# Mutating a nanobody against a Dyadobacter frigoris dioxygenase

An asparagine in a loop of the target is the landmark of this site, with the starting nanobody's CDR1 and CDR3 converging on it. The target is an aromatic ring-cleaving dioxygenase from Dyadobacter frigoris, possibly one domain of the full protein. The structures here are models, and the effects on binding are computed estimates that no experiment has tested.

Target sequence: MSNDMPRSYDEVDSYHIHIYLQPDQSPAARQLRTWISERFYVELGTWHDGPFGSNTLPSYYVGFRKEVLPSLLPWIILNRRGLNILIHPNTDSPLDDHTTNALWLGTAQDVNTNNLPHSLKAIGLPLKTINPNTYPHLIDF

Starting nanobody: QVQLVETGGGLVQPGGSLRLSCTASGFTSGFNYMTWYRQAPGKQRELVAVIRVAYDDTNYTDSVRGRFTISRDNTKNMVYLQMNSLKPEDTAVYYCNVFPSGSWGQGTQVTVSS

Computed backbone of the complex, before any changes:
């Protein structure tokens, strides 16, 4: 039994970013979404004007594979436009990913964790596959 | 506790179609995951299809991709599985599930034979 080794980065399959907005931030959030789609090979989720899933505020998500993180993360730190943003890995534990494995830019927001499983494997589900849906054409990142 | 009832199974010829329905009752909050599984005689229960609600995302096991469609009706707490181009290999008891969940339902038998 060995708990004195670090956890493997291979536990991370991909990442999600959740971009939260108040009603008066909608123009900033739309511009950020456009900027991301023009520059990064990502899966852009549906924009929700209210609570949805584990999200308690209006939001959209950005899913991306591991190789996108080194460019997208520093870029979004500079360009978040005051929006509050959750960044998390996708591991076998959605609960941990939204809690102990979460990275917040700005002010952390409430996340509804009651409907997040401790383990996808334990409930017979594979991890979500990232299906990028953007066609980036700008290289100014 | 969430109670699950599957309906819509039956006997169908190869190439035919069936639509399975699942009603979730005893429900206290929304579900983040909605699934269909199947179990053929002598085999383990296997995932057929999943909806990940937070991502408005569906996925399927390879053997049914393009033939089966999972869907949901949020207003009725219903999950559906539309099964087209059925093959004898699809013969199984089909179970739905949701997360958070309490237990499995009794399932519905699908038999595909000529």
């Amino acid at each position: 039994m060995s708990n004195d080794m670090p956890r493997s980065y291979d536990e991370v399959d991909s990442y999600h970013i959740h971009i939260y907005l108040q009603p008066d931030q909608s123009p900033a959030a739309r511009q950020l979404r456009t900027w991301i789609s023009e520059r990064f090979y990502v899966e852009l989720g549906t924009w929700h004007d209210g609570p949805f899933g584990s999200n308690t505020l209006p939001s959209y998500y950005v899913g991306f594979r591991k190789e996108v993180l080194p460019s997208l993360l520093p870029w979004i730190i500079l360009n978040r436009r005051g929006l509050n943003i959750l960044i998390h890995p996708n591991t076998d534990s959605p609960l941990d990913d939204h809690t102990t494995n979460a990275l917040w830019l700005g002010t952390a927001q409430d996340v509804n964790t009651n409907n997040l499983p401790h383990s996808l494997k334990a409930i017979g589900l594979p991890l979500k596959t990232i299906n990028p849906n953007t066609y980036p054409h700008l290289i100014d990142f | 506790q969430v109670q699950l009832v599957e309906t819509g199974g039956g006997l169908v010829q190869p190439g035919g179609s069936l639509r399975l329905s699942c009603t979730a009752s005893g429900f206290t909050s929304g579900f983040n995951y909605m699934t269909w599984y199947r179990q053929a005689p002598g085999k383990q229960r296997e995932l057929v299809a999943v909806i990940r609600v937070a991502y408005d995302d569906t996925n399927y096991t390879d053997s049914v991709r393009g033939r089966f469609t999972i869907s949901r009706d949020n207003t009725k707490n219903m999950v559906y599985l539309q099964m087209n181009s059925l093959k004898p290999e699809d013969t199984a008891v089909y179970y739905c599930n949701v997360f958070p969940s309490g237990s499995w339902g009794q399932g519905t038998q699908v038999t595909v034979s000529s």

Numbering runs sequentially along each chain, with no antibody numbering scheme. The asparagine is target Asn115, and its loop continues through nonpolar Leu116, Pro117, Leu120, Ile123 and Leu125 to Lys128. Each candidate carries one mutation in the binder and is compared with the reference, the best design so far, which is initially the starting nanobody.

## F99L

Replacing Phe99 in CDR3 with leucine is predicted to weaken binding greatly. The phenyl ring lies against target Asn115, Leu116, Pro117 and Ile123, whereas leucine reaches only Asn115. Binder Gly30 and Asn32 also lose their hydrogen bonds to Asn115, with Asn32 turning to target Gly53 and Ser54. Leucine is hydrophobic but seems too small to span this patch.

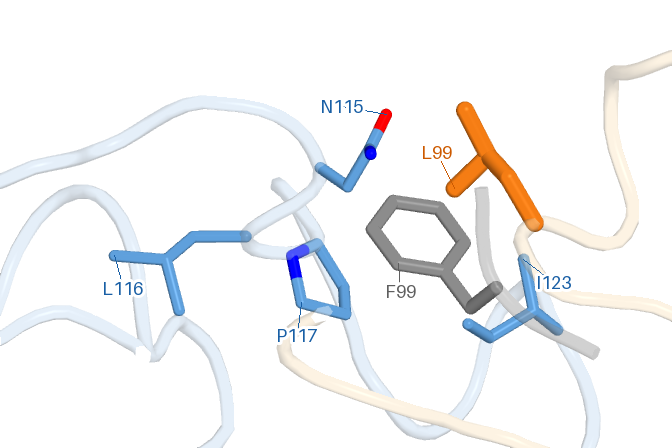
F99L beside target Asn115, Leu116, Pro117 and Ile123, with the old side chain gray, the new one orange and target residues blue. The close-ups each come from a single predicted structure, whose polar contacts are dashed; the discussion ignores those that don't recur across predictions.

## N32Y

With tyrosine at CDR1 position 32, the candidate comes out far behind in the prediction. Binder Asn32 rests on target Asn115 and hydrogen-bonds to its backbone. The variant has no reliable placement on the target, so its contacts cannot be read, but a bulky ring may fit poorly where a compact amide sat.

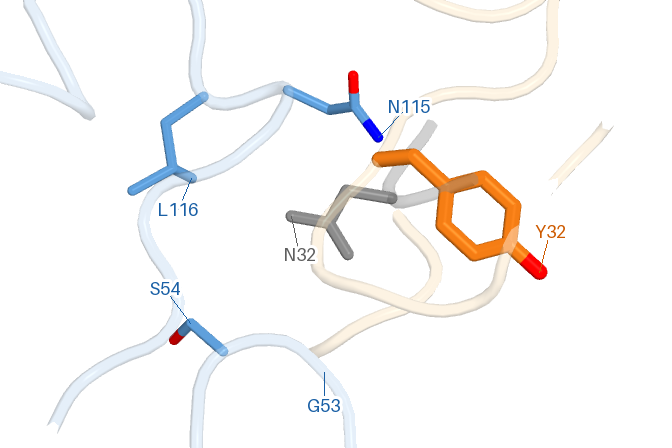
N32Y near target Gly53, Ser54, Asn115 and Leu116.

## D57W

Tryptophan in place of CDR2's Asp57 is predicted to be severely damaging. The aspartate lies against target Lys128 and forms a salt bridge with it. Tryptophan cannot supply that negative charge, a plausible reason why the modelled binder finds no dependable position.

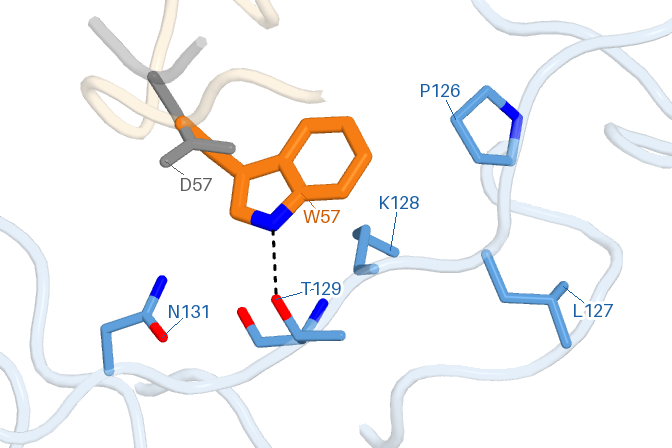
D57W with target Pro126, Leu127, Lys128, Thr129 and Asn131.

## D56G

Changing Asp56 in CDR2 to glycine is expected to weaken binding sharply. This aspartate only grazes target Thr46, yet without it the binder's placement becomes uncertain. So faint a contact does not explain the result; the side chain may help shape CDR2.

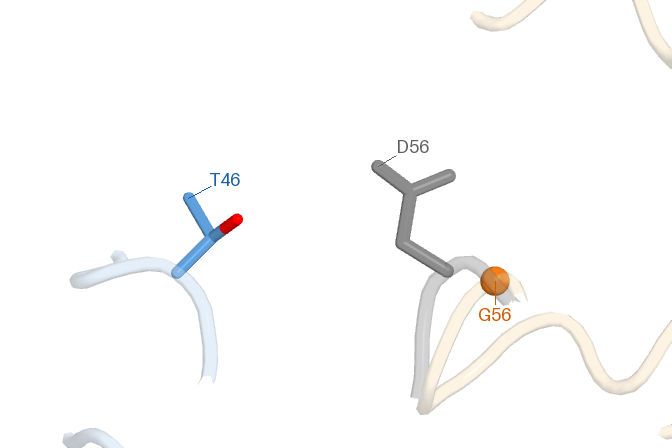
D56G next to target Thr46.

## D57H

Histidine at CDR2 position 57 also falls far behind the reference in the prediction, and no convincing complex emerges. Although polar and smaller than tryptophan, histidine is neutral or positive, so it too cannot reproduce the aspartate's salt bridge to target Lys128.

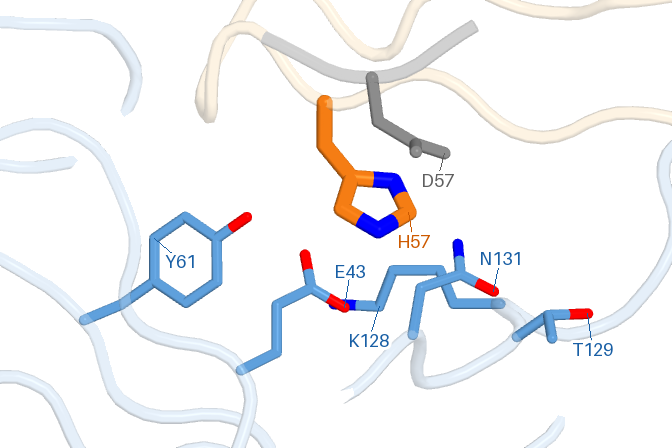
D57H with target Glu43, Tyr61, Lys128, Thr129 and Asn131.

## S29V

Valine for Ser29 in CDR1 is predicted to be tolerated, with essentially no change, and the reference stays the same. Both side chains merely brush target Asn115. At this edge of the interface, a small polar residue and a small nonpolar one appear interchangeable.

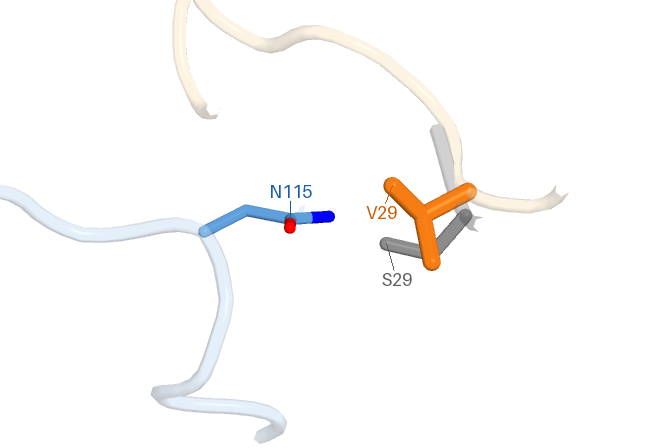
S29V beside target Asn115.

## S29Y

Tyrosine at the same CDR1 position comes out behind in the prediction. Serine's light touch on target Asn115 disappears, and the ring finds no lasting contact of its own. That loss hardly accounts for the outcome, though the position may accommodate small residues more easily than large ones.

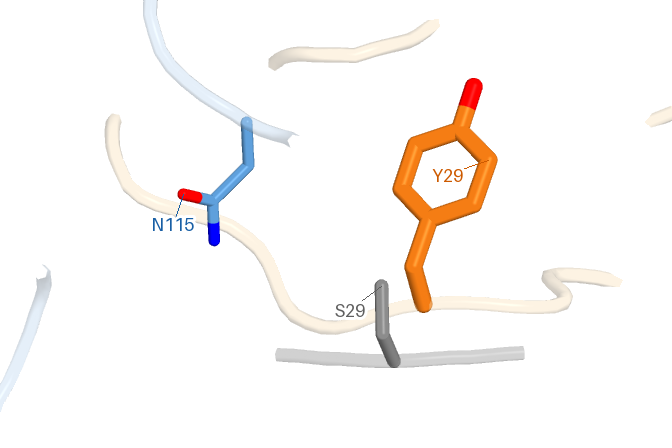
S29Y beside target Asn115.

## Y33F

Removing the hydroxyl from Tyr33 in CDR1 is predicted to be highly damaging. Phenylalanine sits against target Pro117, Leu120 and Leu125 just as tyrosine does, so the contacts leave the result unexplained. The hydroxyl seems to matter even though the ring's partners are nonpolar.

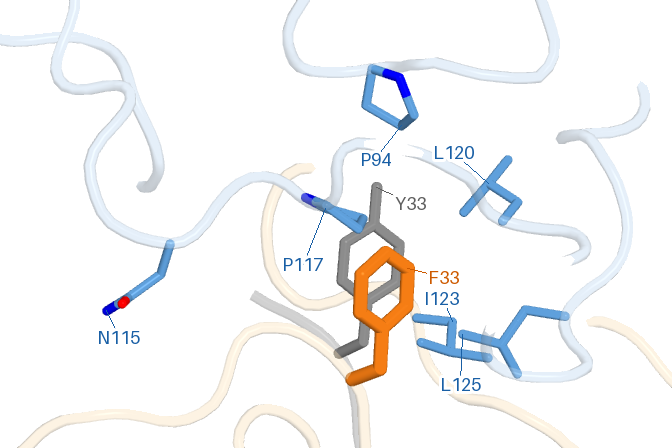
Y33F among target Pro94, Asn115, Pro117, Leu120, Ile123 and Leu125.

## P100G

Glycine in place of Pro100 in CDR3 is predicted to weaken binding. Proline rests on target Asn115, which glycine scarcely reaches, and binder Asn32 stops packing there too. New contacts from binder Val53 to target Phe52 and from binder Asn59 to target Pro126 do not compensate. Losing side-chain bulk beside Asn115 is a likely cause.

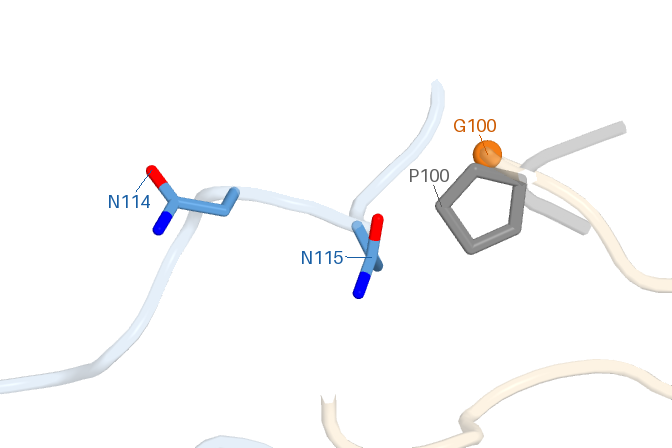
P100G near target Asn114 and Asn115.

## D57G

Trimming CDR2's Asp57 to glycine leaves the candidate far behind in the prediction, without a trustworthy bound arrangement. Glycine adds no bulk, so crowding cannot explain every replacement here. Tryptophan, histidine and glycine all remove the charge that pairs with target Lys128, which suggests that the salt bridge helps hold this pose.

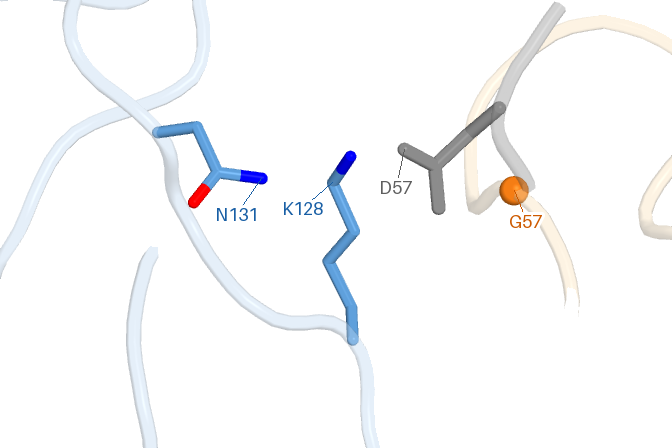
D57G with target Lys128 and Asn131.

## G30A

Alanine for Gly30 in CDR1 is predicted to strengthen binding, and this candidate becomes the reference. Both residues hydrogen-bond to target Asn115 through their own backbone, so no new contact explains the gain. Alanine restricts backbone motion and may steady the loop in a shape suited to the site.

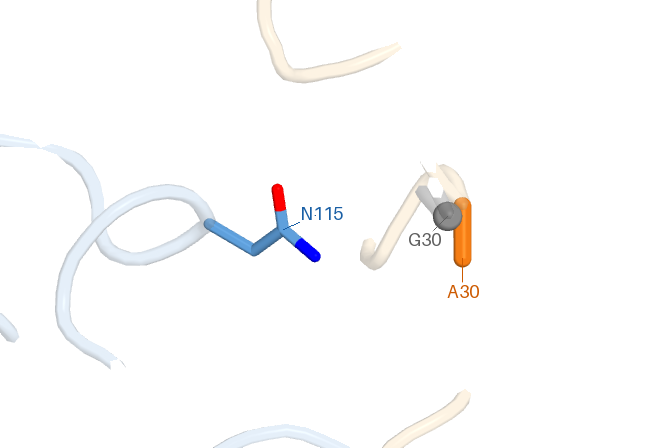
G30A beside target Asn115.

## F99E

Glutamate at CDR3 position 99 comes out behind the G30A reference in the prediction. It keeps no stable contact, abandoning phenylalanine's patch of target Asn115, Leu116, Pro117 and Ile123. CDR1 rearranges as well: binder Ala30 hydrogen-bonds to target Asn112 and Asn114 instead of Asn115, and binder Phe31 replaces Asn32 against Asn115. Like leucine, glutamate lacks a broad ring, and its charge probably suits this largely nonpolar surface poorly.

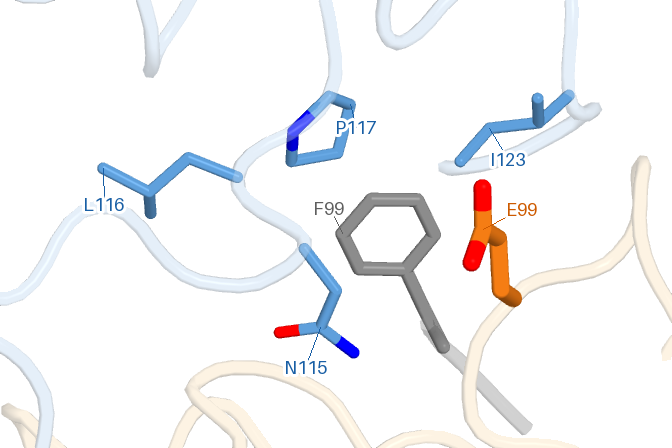
F99E with target Asn115, Leu116, Pro117 and Ile123.

## A54V

Enlarging Ala54 in CDR2 to valine is predicted to be damaging. Alanine lightly touches target Phe52 and Tyr61, while valine only skims target Ser54. The branched side chain gains no firm packing and may sit awkwardly in the loop, although such faint contacts offer little explanation.

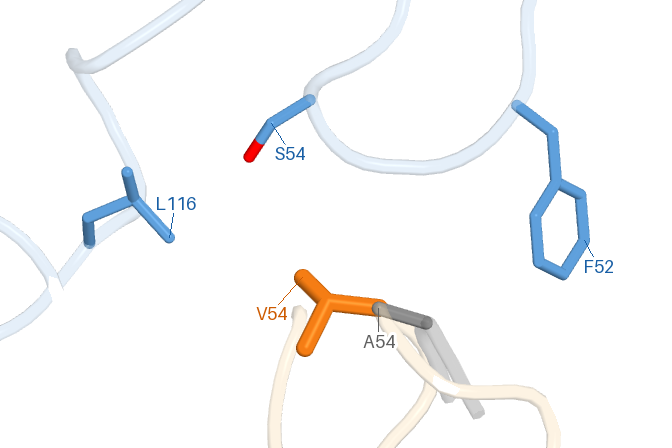
Binder mutation A54V near target Phe52, Ser54 and Leu116.

## D56A

With alanine for Asp56 in CDR2, predicted binding weakens greatly. In the current reference the aspartate leans on target Phe52, while alanine has no persistent partner. The framework also loses Tyr37's hydrogen bond to the backbone of target Gly124 and Leu47's packing on target Pro126. Together with D56G, this suggests that Asp56 helps seat the binder beyond its own contact.

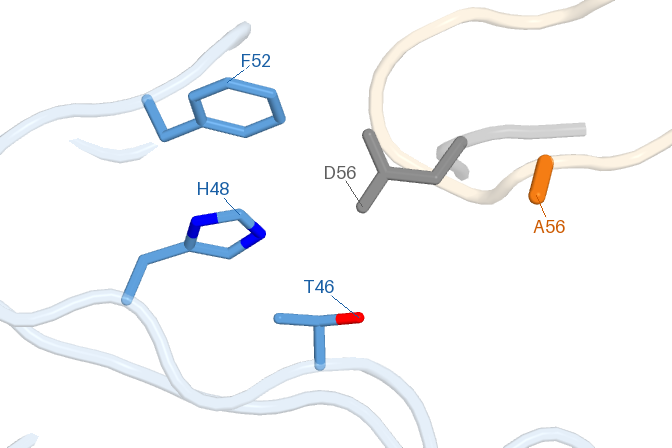
D56A with target Thr46, His48 and Phe52.

## T35I

Swapping Thr35 in CDR1 for isoleucine puts the candidate behind in the prediction. Either residue packs against target Leu125, but with isoleucine, binder Tyr37 loses its hydrogen bond to the backbone of target Gly124. A nonpolar side chain suits leucine in principle, yet the extra bulk may disturb the neighboring fit.

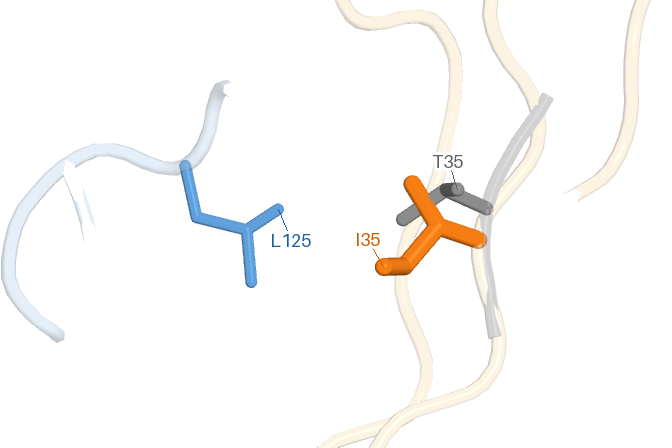
T35I against target Leu125.

## P100A

Alanine at CDR3 position 100 is expected to weaken binding. Proline's packing on target Asn115 dwindles to a graze, and binder Ala30 and Asn32 let go of that residue, with Asn32 bonding instead to the backbone of target Ser54, Asn112 and Asn114. As with glycine, a smaller residue seems to leave Asn115 poorly enclosed.

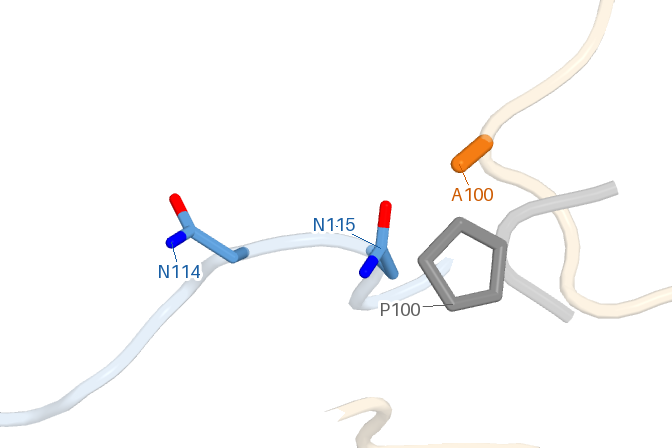
P100A near target Asn114 and Asn115.

## P100F

Phenylalanine at CDR3 position 100 is predicted to be advantageous, and the reference now carries both G30A and P100F. Where proline meets only target Asn115, the ring covers Asn115, Leu116, Pro117 and Ile123, the patch that binder Phe99 occupied. Unlike proline, phenylalanine also has a backbone NH, and its main chain hydrogen-bonds with that of target Asn114.

The pose shifts as well. Binder Ala30 and Asn32 give up their earlier contacts with target Asn115, and binder Phe31 settles against it. Ala30 now packs on target Phe52 and forms a main-chain hydrogen bond with target Gly53. Since glycine and alanine also have a backbone NH, the ring's reach is the likelier source of the gain.

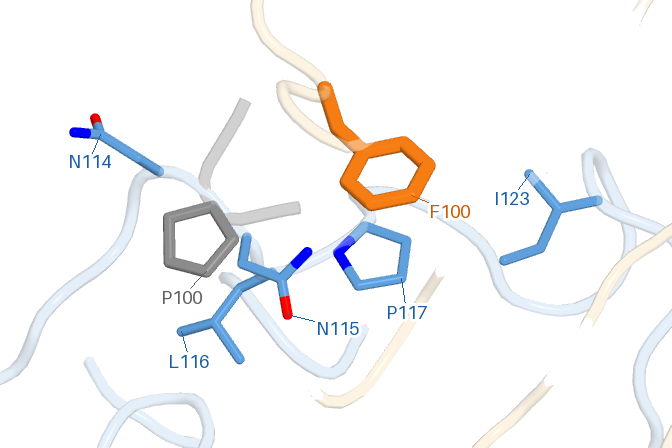
P100F with target Asn114, Asn115, Leu116, Pro117 and Ile123, the old binder laid onto the new pose.

## Y33R

Arginine for Tyr33 in CDR1 comes out far behind this reference in the prediction. The tyrosine packs against target Pro117, Leu120 and Leu125 while its backbone hydrogen-bonds to target Asn115. The variant cannot be placed with confidence. A flexible, charged chain probably suits these partners poorly, and given Y33F, the position seems to need both the ring and its hydroxyl.

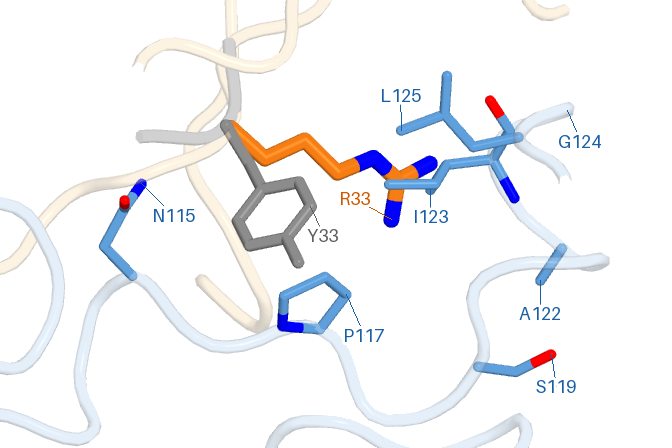
Y33R laid onto the earlier design's pose, with target Asn115, Pro117, Ser119, Ala122, Ile123, Gly124 and Leu125.

## The resulting design

The best design combines G30A and P100F. It comes out far ahead of the starting nanobody in the prediction, and its interface is modelled with confidence.

Final nanobody: QVQLVETGGGLVQPGGSLRLSCTASGFTSAFNYMTWYRQAPGKQRELVAVIRVAYDDTNYTDSVRGRFTISRDNTKNMVYLQMNSLKPEDTAVYYCNVFFSGSWGQGTQVTVSS

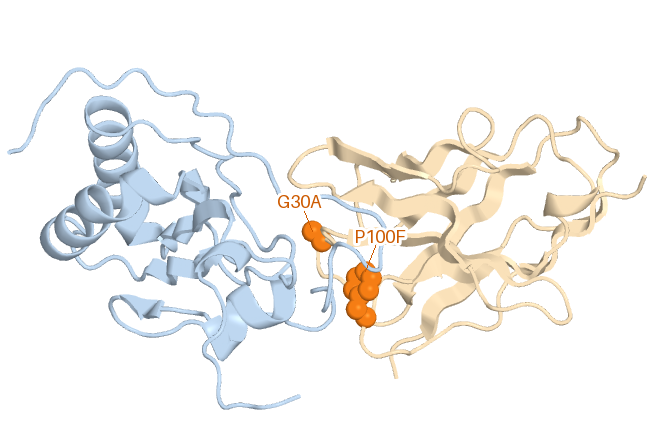
The whole final complex, with the target pale blue, the binder pale orange and the side chains that differ from the start as orange spheres.

## What this target wants from a binder

The predictions favor an aromatic ring across target Asn115, Leu116, Pro117 and Ile123. Binder Phe100 supplies it in the final design, with Phe99 moving onto target Asn114. Beside it, binder Tyr33 covers target Pro117, Leu120 and Leu125, and appears to need its hydroxyl. Target Asn115 takes hydrogen bonds from the backbone of binder Asn32, Tyr33 and Val98, and alanine is preferred to glycine at nearby position 30.

Binder Ala30, Asn32, Val53 and Ala54 gather around target Phe52. Elsewhere in CDR2, Val50 and Arg52 lie against target Leu125, Arg52 and Asn59 hydrogen-bond to the backbone of target Pro126 and Gly124, respectively, and Tyr55 hydrogen-bonds to target His16 while resting on target Tyr61 and Lys128. The predictions also favor keeping binder Asp56 and Asp57, although both were tested before the pose shifted and neither is among the final contacts.

The models argue against shrinking binder position 100, replacing Phe99 with leucine or glutamate, and exchanging Tyr33 for phenylalanine or arginine. They also discourage tyrosine at 29 or 32, isoleucine at 35 and valine at 54. Added bulk is predicted to pay off where it reaches the target's nonpolar patch, or as a single methyl at position 30, while the other enlargements tried bring no gain.